The target is a RimJ/RimL family protein N-acetyltransferase from Lishizhenia, or possibly one domain of it.

Target sequence: MDYFNLSTARLNLRPMEKEDVNSWAEFFENNNSLHFLGIEACKTHKEMAEEWIEKQFPRYENENLGLLASIDKATGDIVGVCGIIPREINGKKEYELAYSVKPKYWQKGYASEMTACVKAYAQEKLDIDRIISIIHVDNHPSKKVAQKNGMESTEQTTYLNMPVEVFALGLK

Starting binder: SLSELAEELLREFEARRRARRRASGSTSTMLSSEDQADLNAMLNVLIARGLGKEASYIAWKMDFF

Co-folded model of the target and the binder:
Amino acid sequence: MDYFNLSTARLNLRPMEKEDVNSWAEFFENNNSLHFLGIEACKTHKEMAEEWIEKQFPRYENENLGLLASIDKATGDIVGVCGIIPREINGKKEYELAYSVKPKYWQKGYASEMTACVKAYAQEKLDIDRIISIIHVDNHPSKKVAQKNGMESTEQTTYLNMPVEVFALGLK
Amino acid sequence: SLSELAEELLREFEARRRARRRASGSTSTMLSSEDQADLNAMLNVLIARGLGKEASYIAWKMDFF
Repeated sequence: MDYFNLSTARLNLRPMEKEDVNSWAEFFENNNSLHFLGIEACKTHKEMAEEWIEKQFPRYENENLGLLASIDKATGDIVGVCGIIPREINGKKEYELAYSVKPKYWQKGYASEMTACVKAYAQEKLDIDRIISIIHVDNHPSKKVAQKNGMESTEQTTYLNMPVEVFALGLK
Repeated sequence: SLSELAEELLREFEARRRARRRASGSTSTMLSSEDQADLNAMLNVLIARGLGKEASYIAWKMDFF
């Protein structure tokens, strides 16, 4: 099982690429969930997409992890992103299951499909104690996805000036 | 674009972060606890100056997707 080449019924997951910028910029359009990620429109959608994509390259190279583009097999379009992000939380290394879906693909089960795939990779190939998801307290759809993956809320706290819940699932 | 204050604070933050990474020899992509403390201090200054949108953008850029 190769982290950089995962597959589901409808999706192929691959590393993000610089050429993805125009497609991924669509995530920012007509999206009423941006504040749950702390995103403010100080830059153009293309500039923010470019920064998002470029942030992944060191993660791929140095961590062999990071956010993957979720590609619809039928159309070749990017539906969203999903992956494992290493983070330091309270001085401890954690592994975050993270996901975002373009608004035009909401309510079609894609978030649950891609997260189940990446969770399965983590369970089988990563020798780690648990995975987490950091979710804004008012982001109820995202919390439902975490709960469908068997994660439970373990803490409510402030993370980088945002009120969040930390969901976790033990792997070992 | 970012205000002059936000750009100056961000530049200082990144310089401190680079220095910590060199001192530790780390190639990690993560924000350390010390980086997070510096980031929170910067965000508080920006919010106090009425630059809450810039603070949110910087938090996202440095740690979120």

All structures and changes in binding described here come from prediction, not experiment.

The first mutant is S56N, at a serine in the binder's third helix that rests against the target's E40. It ranks about level with the starting design, which remains the incumbent. The asparagine keeps E40 and also reaches target G38, to no evident benefit.

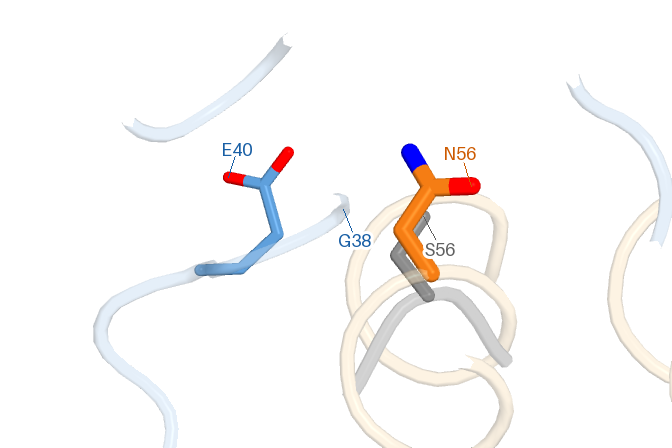
S56N beside target G38 and E40, with the old side chain in gray, the new one in orange and target residues in blue. Each close-up shows one of several predicted models, with close polar atoms joined by dashes; the discussion ignores those that don't recur across predictions.

T27Y+S32N changes two binder loop residues that only graze the target, at N62 and E88 respectively. Predicted affinity is essentially unchanged, and neither swap is kept. Y27 makes a backbone hydrogen bond to N62 while N32 stays peripheral, so the new side chains seem to have little to do.

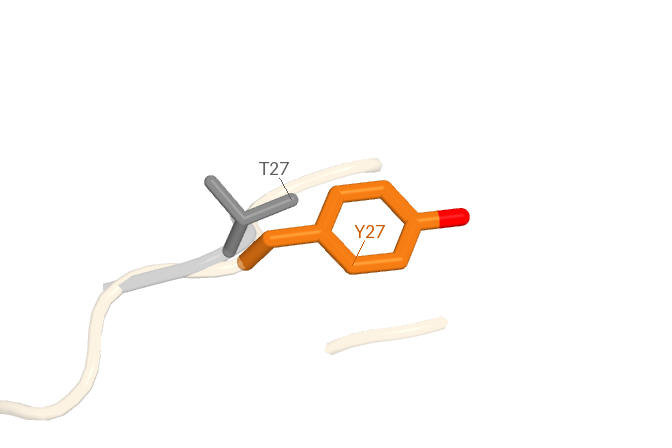
T27Y, with no target residue near enough to be drawn.

L39E replaces a leucine in the binder's second helix that leans on target L160. This mutant is a poorer predicted binder and is dropped. It cannot be placed reliably on the target, but a carboxylate is plausibly costly against a leucine, which offers nothing in return for its lost water.

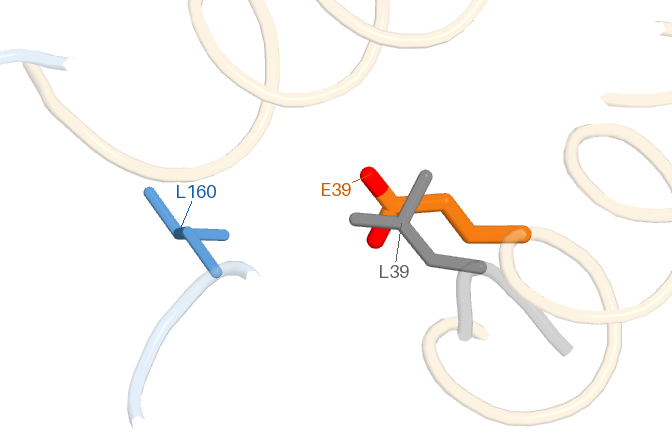
L39E and target L160.

F64R exchanges a binder ring lying against target Y159 and M162 for a positive charge. The swap is computed to be neutral, and the phenylalanine stays. R64 gives up that packing and hydrogen-bonds through its backbone to target R87, while bringing two like charges close together. Gains and losses may simply cancel.

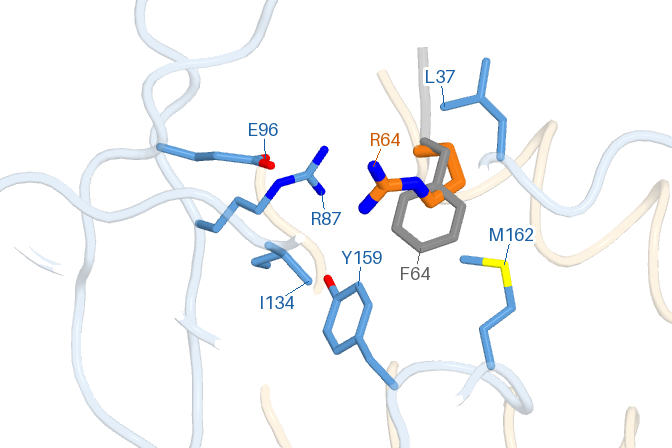
F64R among target L37, R87, E96, I134, Y159 and M162.

S33Q+L39P alters two residues of the second helix: S33, which hydrogen-bonds to target E88 through both backbone and side chain, and L39, the partner of target L160. Predicted affinity falls sharply, and the pair is discarded. No trustworthy pose emerges. Proline could disrupt the helix and glutamine could spoil the serine's short-range bond, but their shares cannot be separated.

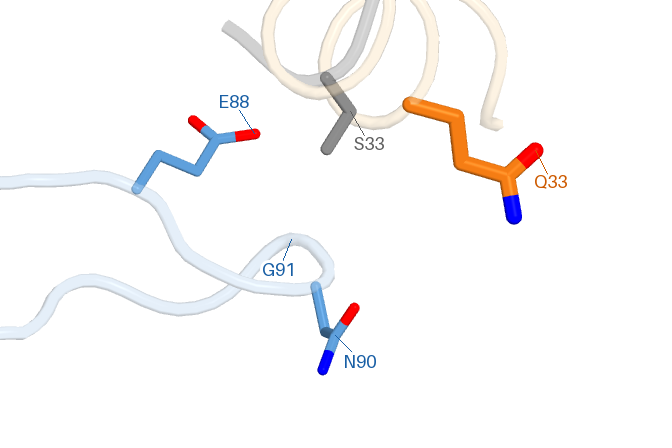
S33Q, laid onto the earlier design's pose, near target E88, N90 and G91.

L39V puts a shorter, branched side chain in place of that same leucine against target L160. It ranks higher and becomes the incumbent. Valine still touches L160, and elsewhere binder F65 loses contact with target W52, so the contacts do not explain the gain. Taken with the glutamate result, it suggests a preference for a compact nonpolar group here.

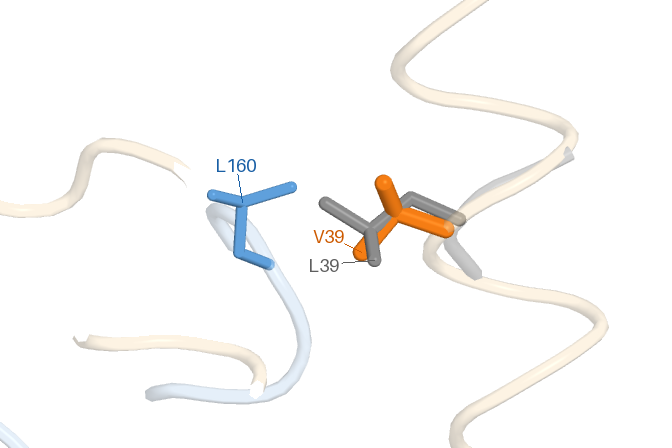
L39V facing target L160.

With V39 carried forward, K53Y replaces a third-helix lysine that lies along target E40. The swap is computed to be unfavorable and is rejected. Tyrosine keeps the E40 contact, and binder F65 even picks up target W52 and R59. A rigid ring may suit this spot beside a glutamate less well than a flexible polar chain.

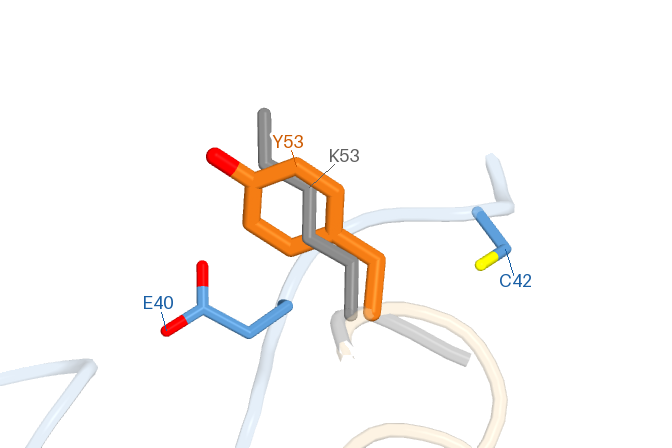
K53Y next to target E40 and C42.

S1H+E54K changes the binder's first residue, which brushes target C42 and K43, and a third-helix glutamate that just reaches C42. This is a much poorer predicted binder, so V39 remains the only retained swap. H1 finds no stable partner and K54 stays marginal. Among several shifts elsewhere, binder K61 loses its salt bridge to target E51 and binder Q36 leaves target L160. The damage may be indirect, and cannot be assigned to either swap.

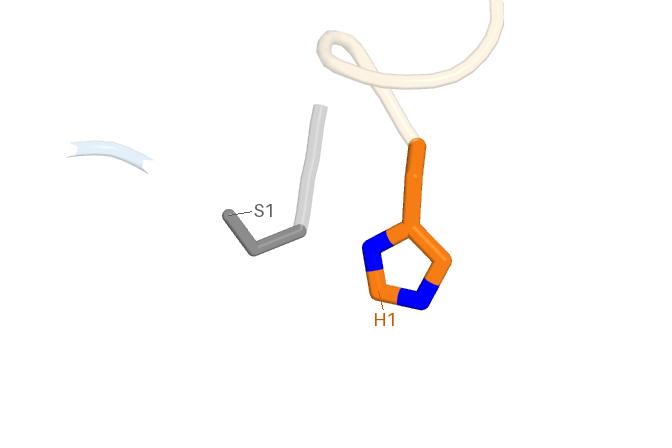
S1H, with the old binder laid onto the new pose and no target residue close enough to show.

L2W enlarges a residue near the binder's N-terminus that has only glancing contact with target C42. The mutant ranks lower and is set aside. The indole settles against target K43, but binder Q36 again comes off L160, so accommodating the ring may cost more than it returns.

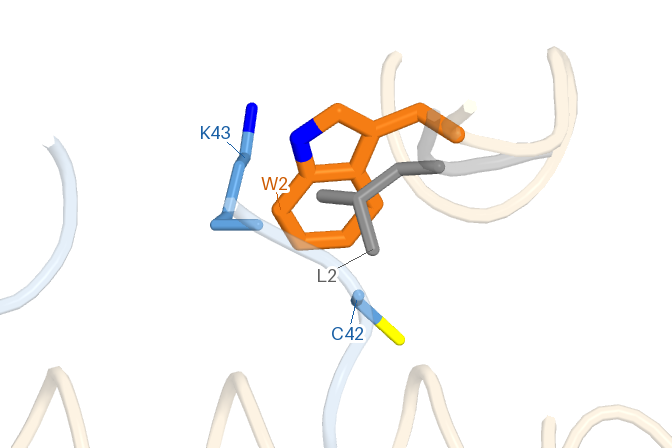
L2W alongside target C42 and K43.

N40L+Y57I pairs a swap at binder N40, on the fringe of target L160 and N161, with one at binder Y57, which lies on target C42 and K43 and hydrogen-bonds to E51. The combination is computed to be strongly unfavorable and is not kept. Its pose is too uncertain to read. Isoleucine has neither tyrosine's reach nor its hydroxyl, making Y57I the likelier culprit, though it is not tested alone.

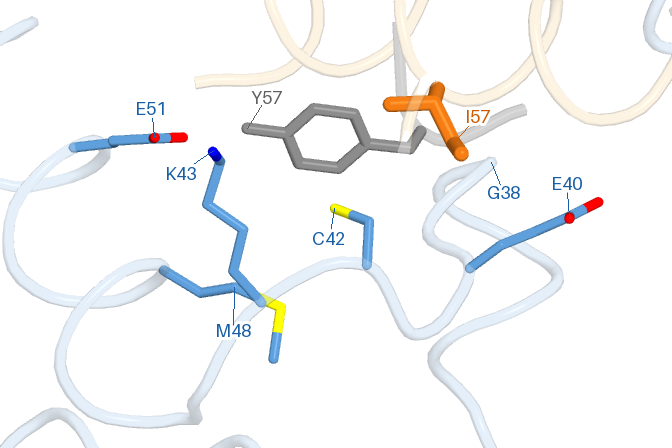
Y57I amid target G38, E40, C42, K43, M48 and E51.

A59Y introduces a large ring in the third helix, where alanine scarcely reaches target L160. Predicted affinity falls, and the alanine stays. The tyrosine contacts target L37, G38, L160 and M162, but binder F64 loses its hold on the last two. The new ring apparently competes with an existing one for the same surface.

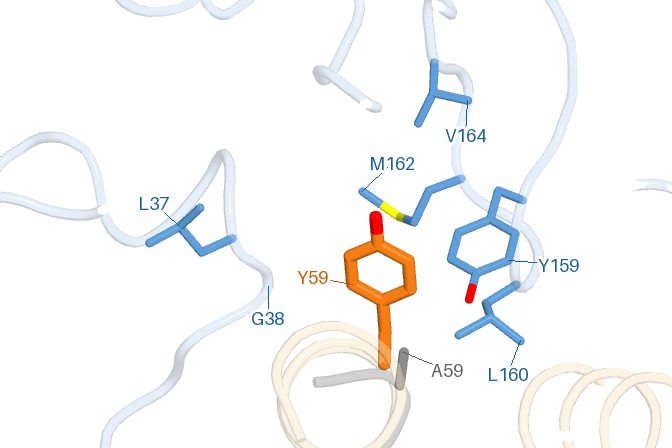
A59Y surrounded by target L37, G38, Y159, L160, M162 and V164.

S56N+F65Q revisits the binder serine next to target E40 and also replaces the C-terminal phenylalanine, which sits on target L37. The result is a better predicted binder and the new incumbent. N56 now touches L37 and hydrogen-bonds to its backbone, Q65 lies along target K55 with a backbone bond to R59, and binder W60 gains target F28. Removing the ring may let asparagine approach L37. S56N alone was neutral on the starting design, but F65Q is never tried by itself, so the credit belongs to the pair.

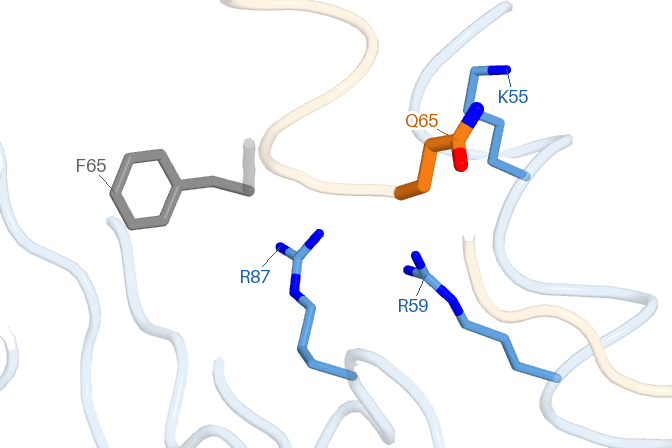
F65Q, with the old binder laid onto the new pose, near target K55, R59 and R87.

On this background of V39, N56 and Q65, T29S removes one methyl group from a binder loop residue. The threonine nestles against target P58, R59 and E63, and bonds to E63 through both backbone and side chain. The mutant ranks far lower and is rejected. Serine keeps P58, R59 and the backbone bond, but loses the side-chain bond and the packing with E63, while binder M30 slips off target E88. The methyl probably both fills space and holds the hydroxyl in position.

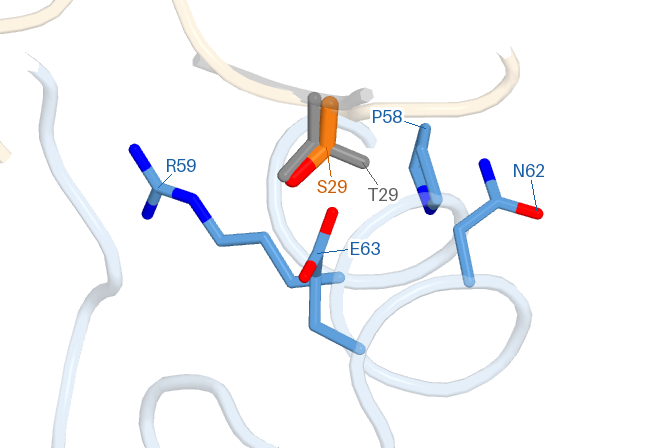
T29S against target P58, R59, N62 and E63.

D63A trims a third-helix aspartate that, in the incumbent, touches target M162 and bonds to R87 through its backbone only. Predicted affinity rises, and A63 joins the incumbent. Alanine preserves the backbone bond and fits against target Y159 and L160. Its binder neighbors gain too, with M62 bonding to R87 through the backbone and F64 reaching target I134 and H136. The aspartate had a salt bridge to R87 in the starting design but no longer does, so removing an unpaired charge from nonpolar surroundings probably lets the helix seat more closely.

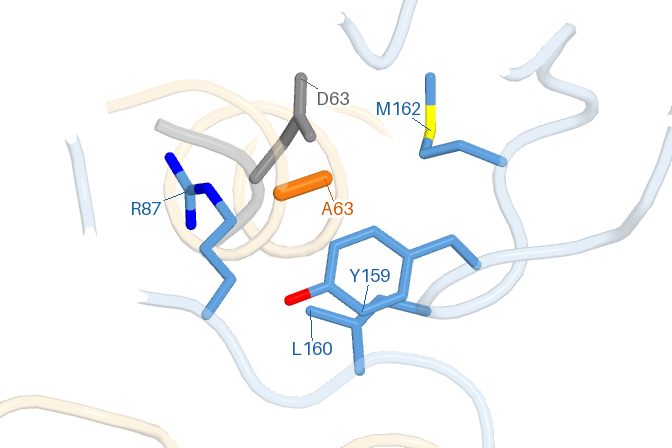
D63A among target R87, Y159, L160 and M162.

Q65I makes the binder's last residue nonpolar, replacing a glutamine that contacts target W52 and K55 and forms backbone bonds to Q56 and R59. It ranks about the same, so glutamine is retained. Isoleucine keeps all of these contacts and adds target E51, which suggests that the amide itself is dispensable.

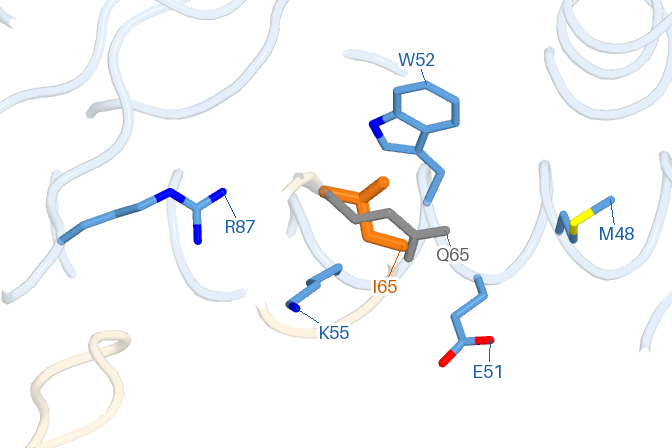
Q65I with target M48, E51, W52, K55 and R87.

K53Q neutralizes a binder lysine that by now only skims target G38 and C42. Predicted affinity holds steady, and the incumbent stands. Glutamine is just as loosely engaged, adding only a faint touch on target A41, so the positive charge seems unnecessary in this pose.

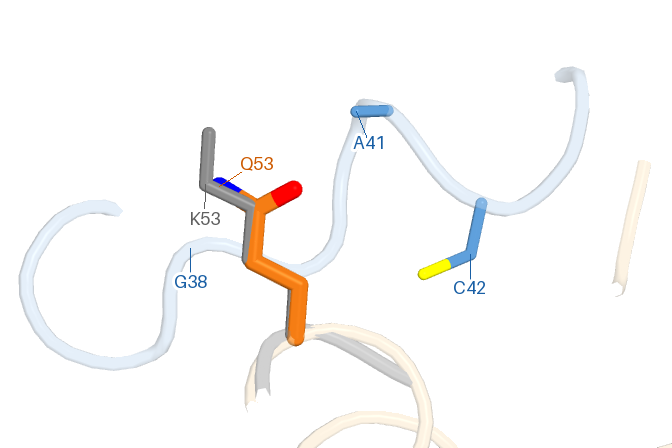
K53Q near target G38, A41 and C42.

The best design overall carries L39V+S56N+D63A+F65Q. It ranks far higher than the starting binder, and its interface is predicted with confidence.

Final binder: SLSELAEELLREFEARRRARRRASGSTSTMLSSEDQADVNAMLNVLIARGLGKEANYIAWKMAFQ

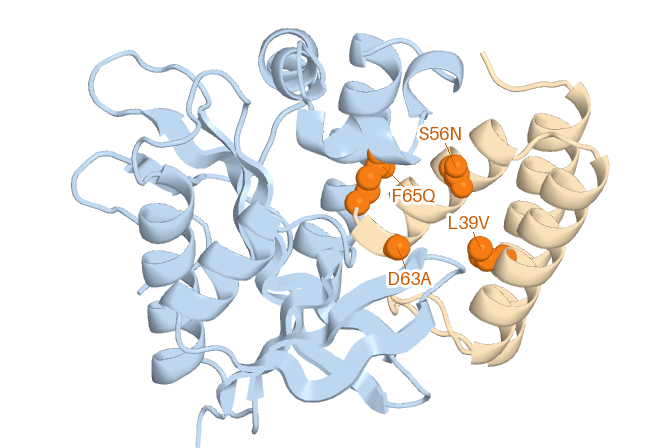
The whole final complex, with the target in pale blue, the binder in pale orange and the side chains that differ from the start as orange spheres.

Against this target, the predictions favor a binder that engages through its third helix and the loop around position 29. The clearest preference is for threonine at binder position 29, gripping target E63 beside P58 and R59, where even serine falls well short. Nearby, binder M30 covers target P86, R87 and K93, and binder S33 hydrogen-bonds to E88.

In the third helix, the modelled interface rests on aromatic side chains: Y57 across target I39, C42, K43 and M48, W60 against F28, L37, I39 and W52, and F64 against I134, H136, M162 and V164. Binder Y57 and K61 also both bond to target E51. These roles are mostly read from the structures, since W60 and K61 are never varied, Y57 changes only in a pair, and position 64 tolerates arginine in the starting design.

Around target L160, the predictions favor small nonpolar residues, with valine at binder position 39 and alanine at 59 and 63. They also favor asparagine at 56, bonding to the backbone of target L37, together with glutamine or isoleucine at 65. They disfavor acidic side chains at 39 and 63, and large rings at 2, 53 and 59, even where those rings add contacts.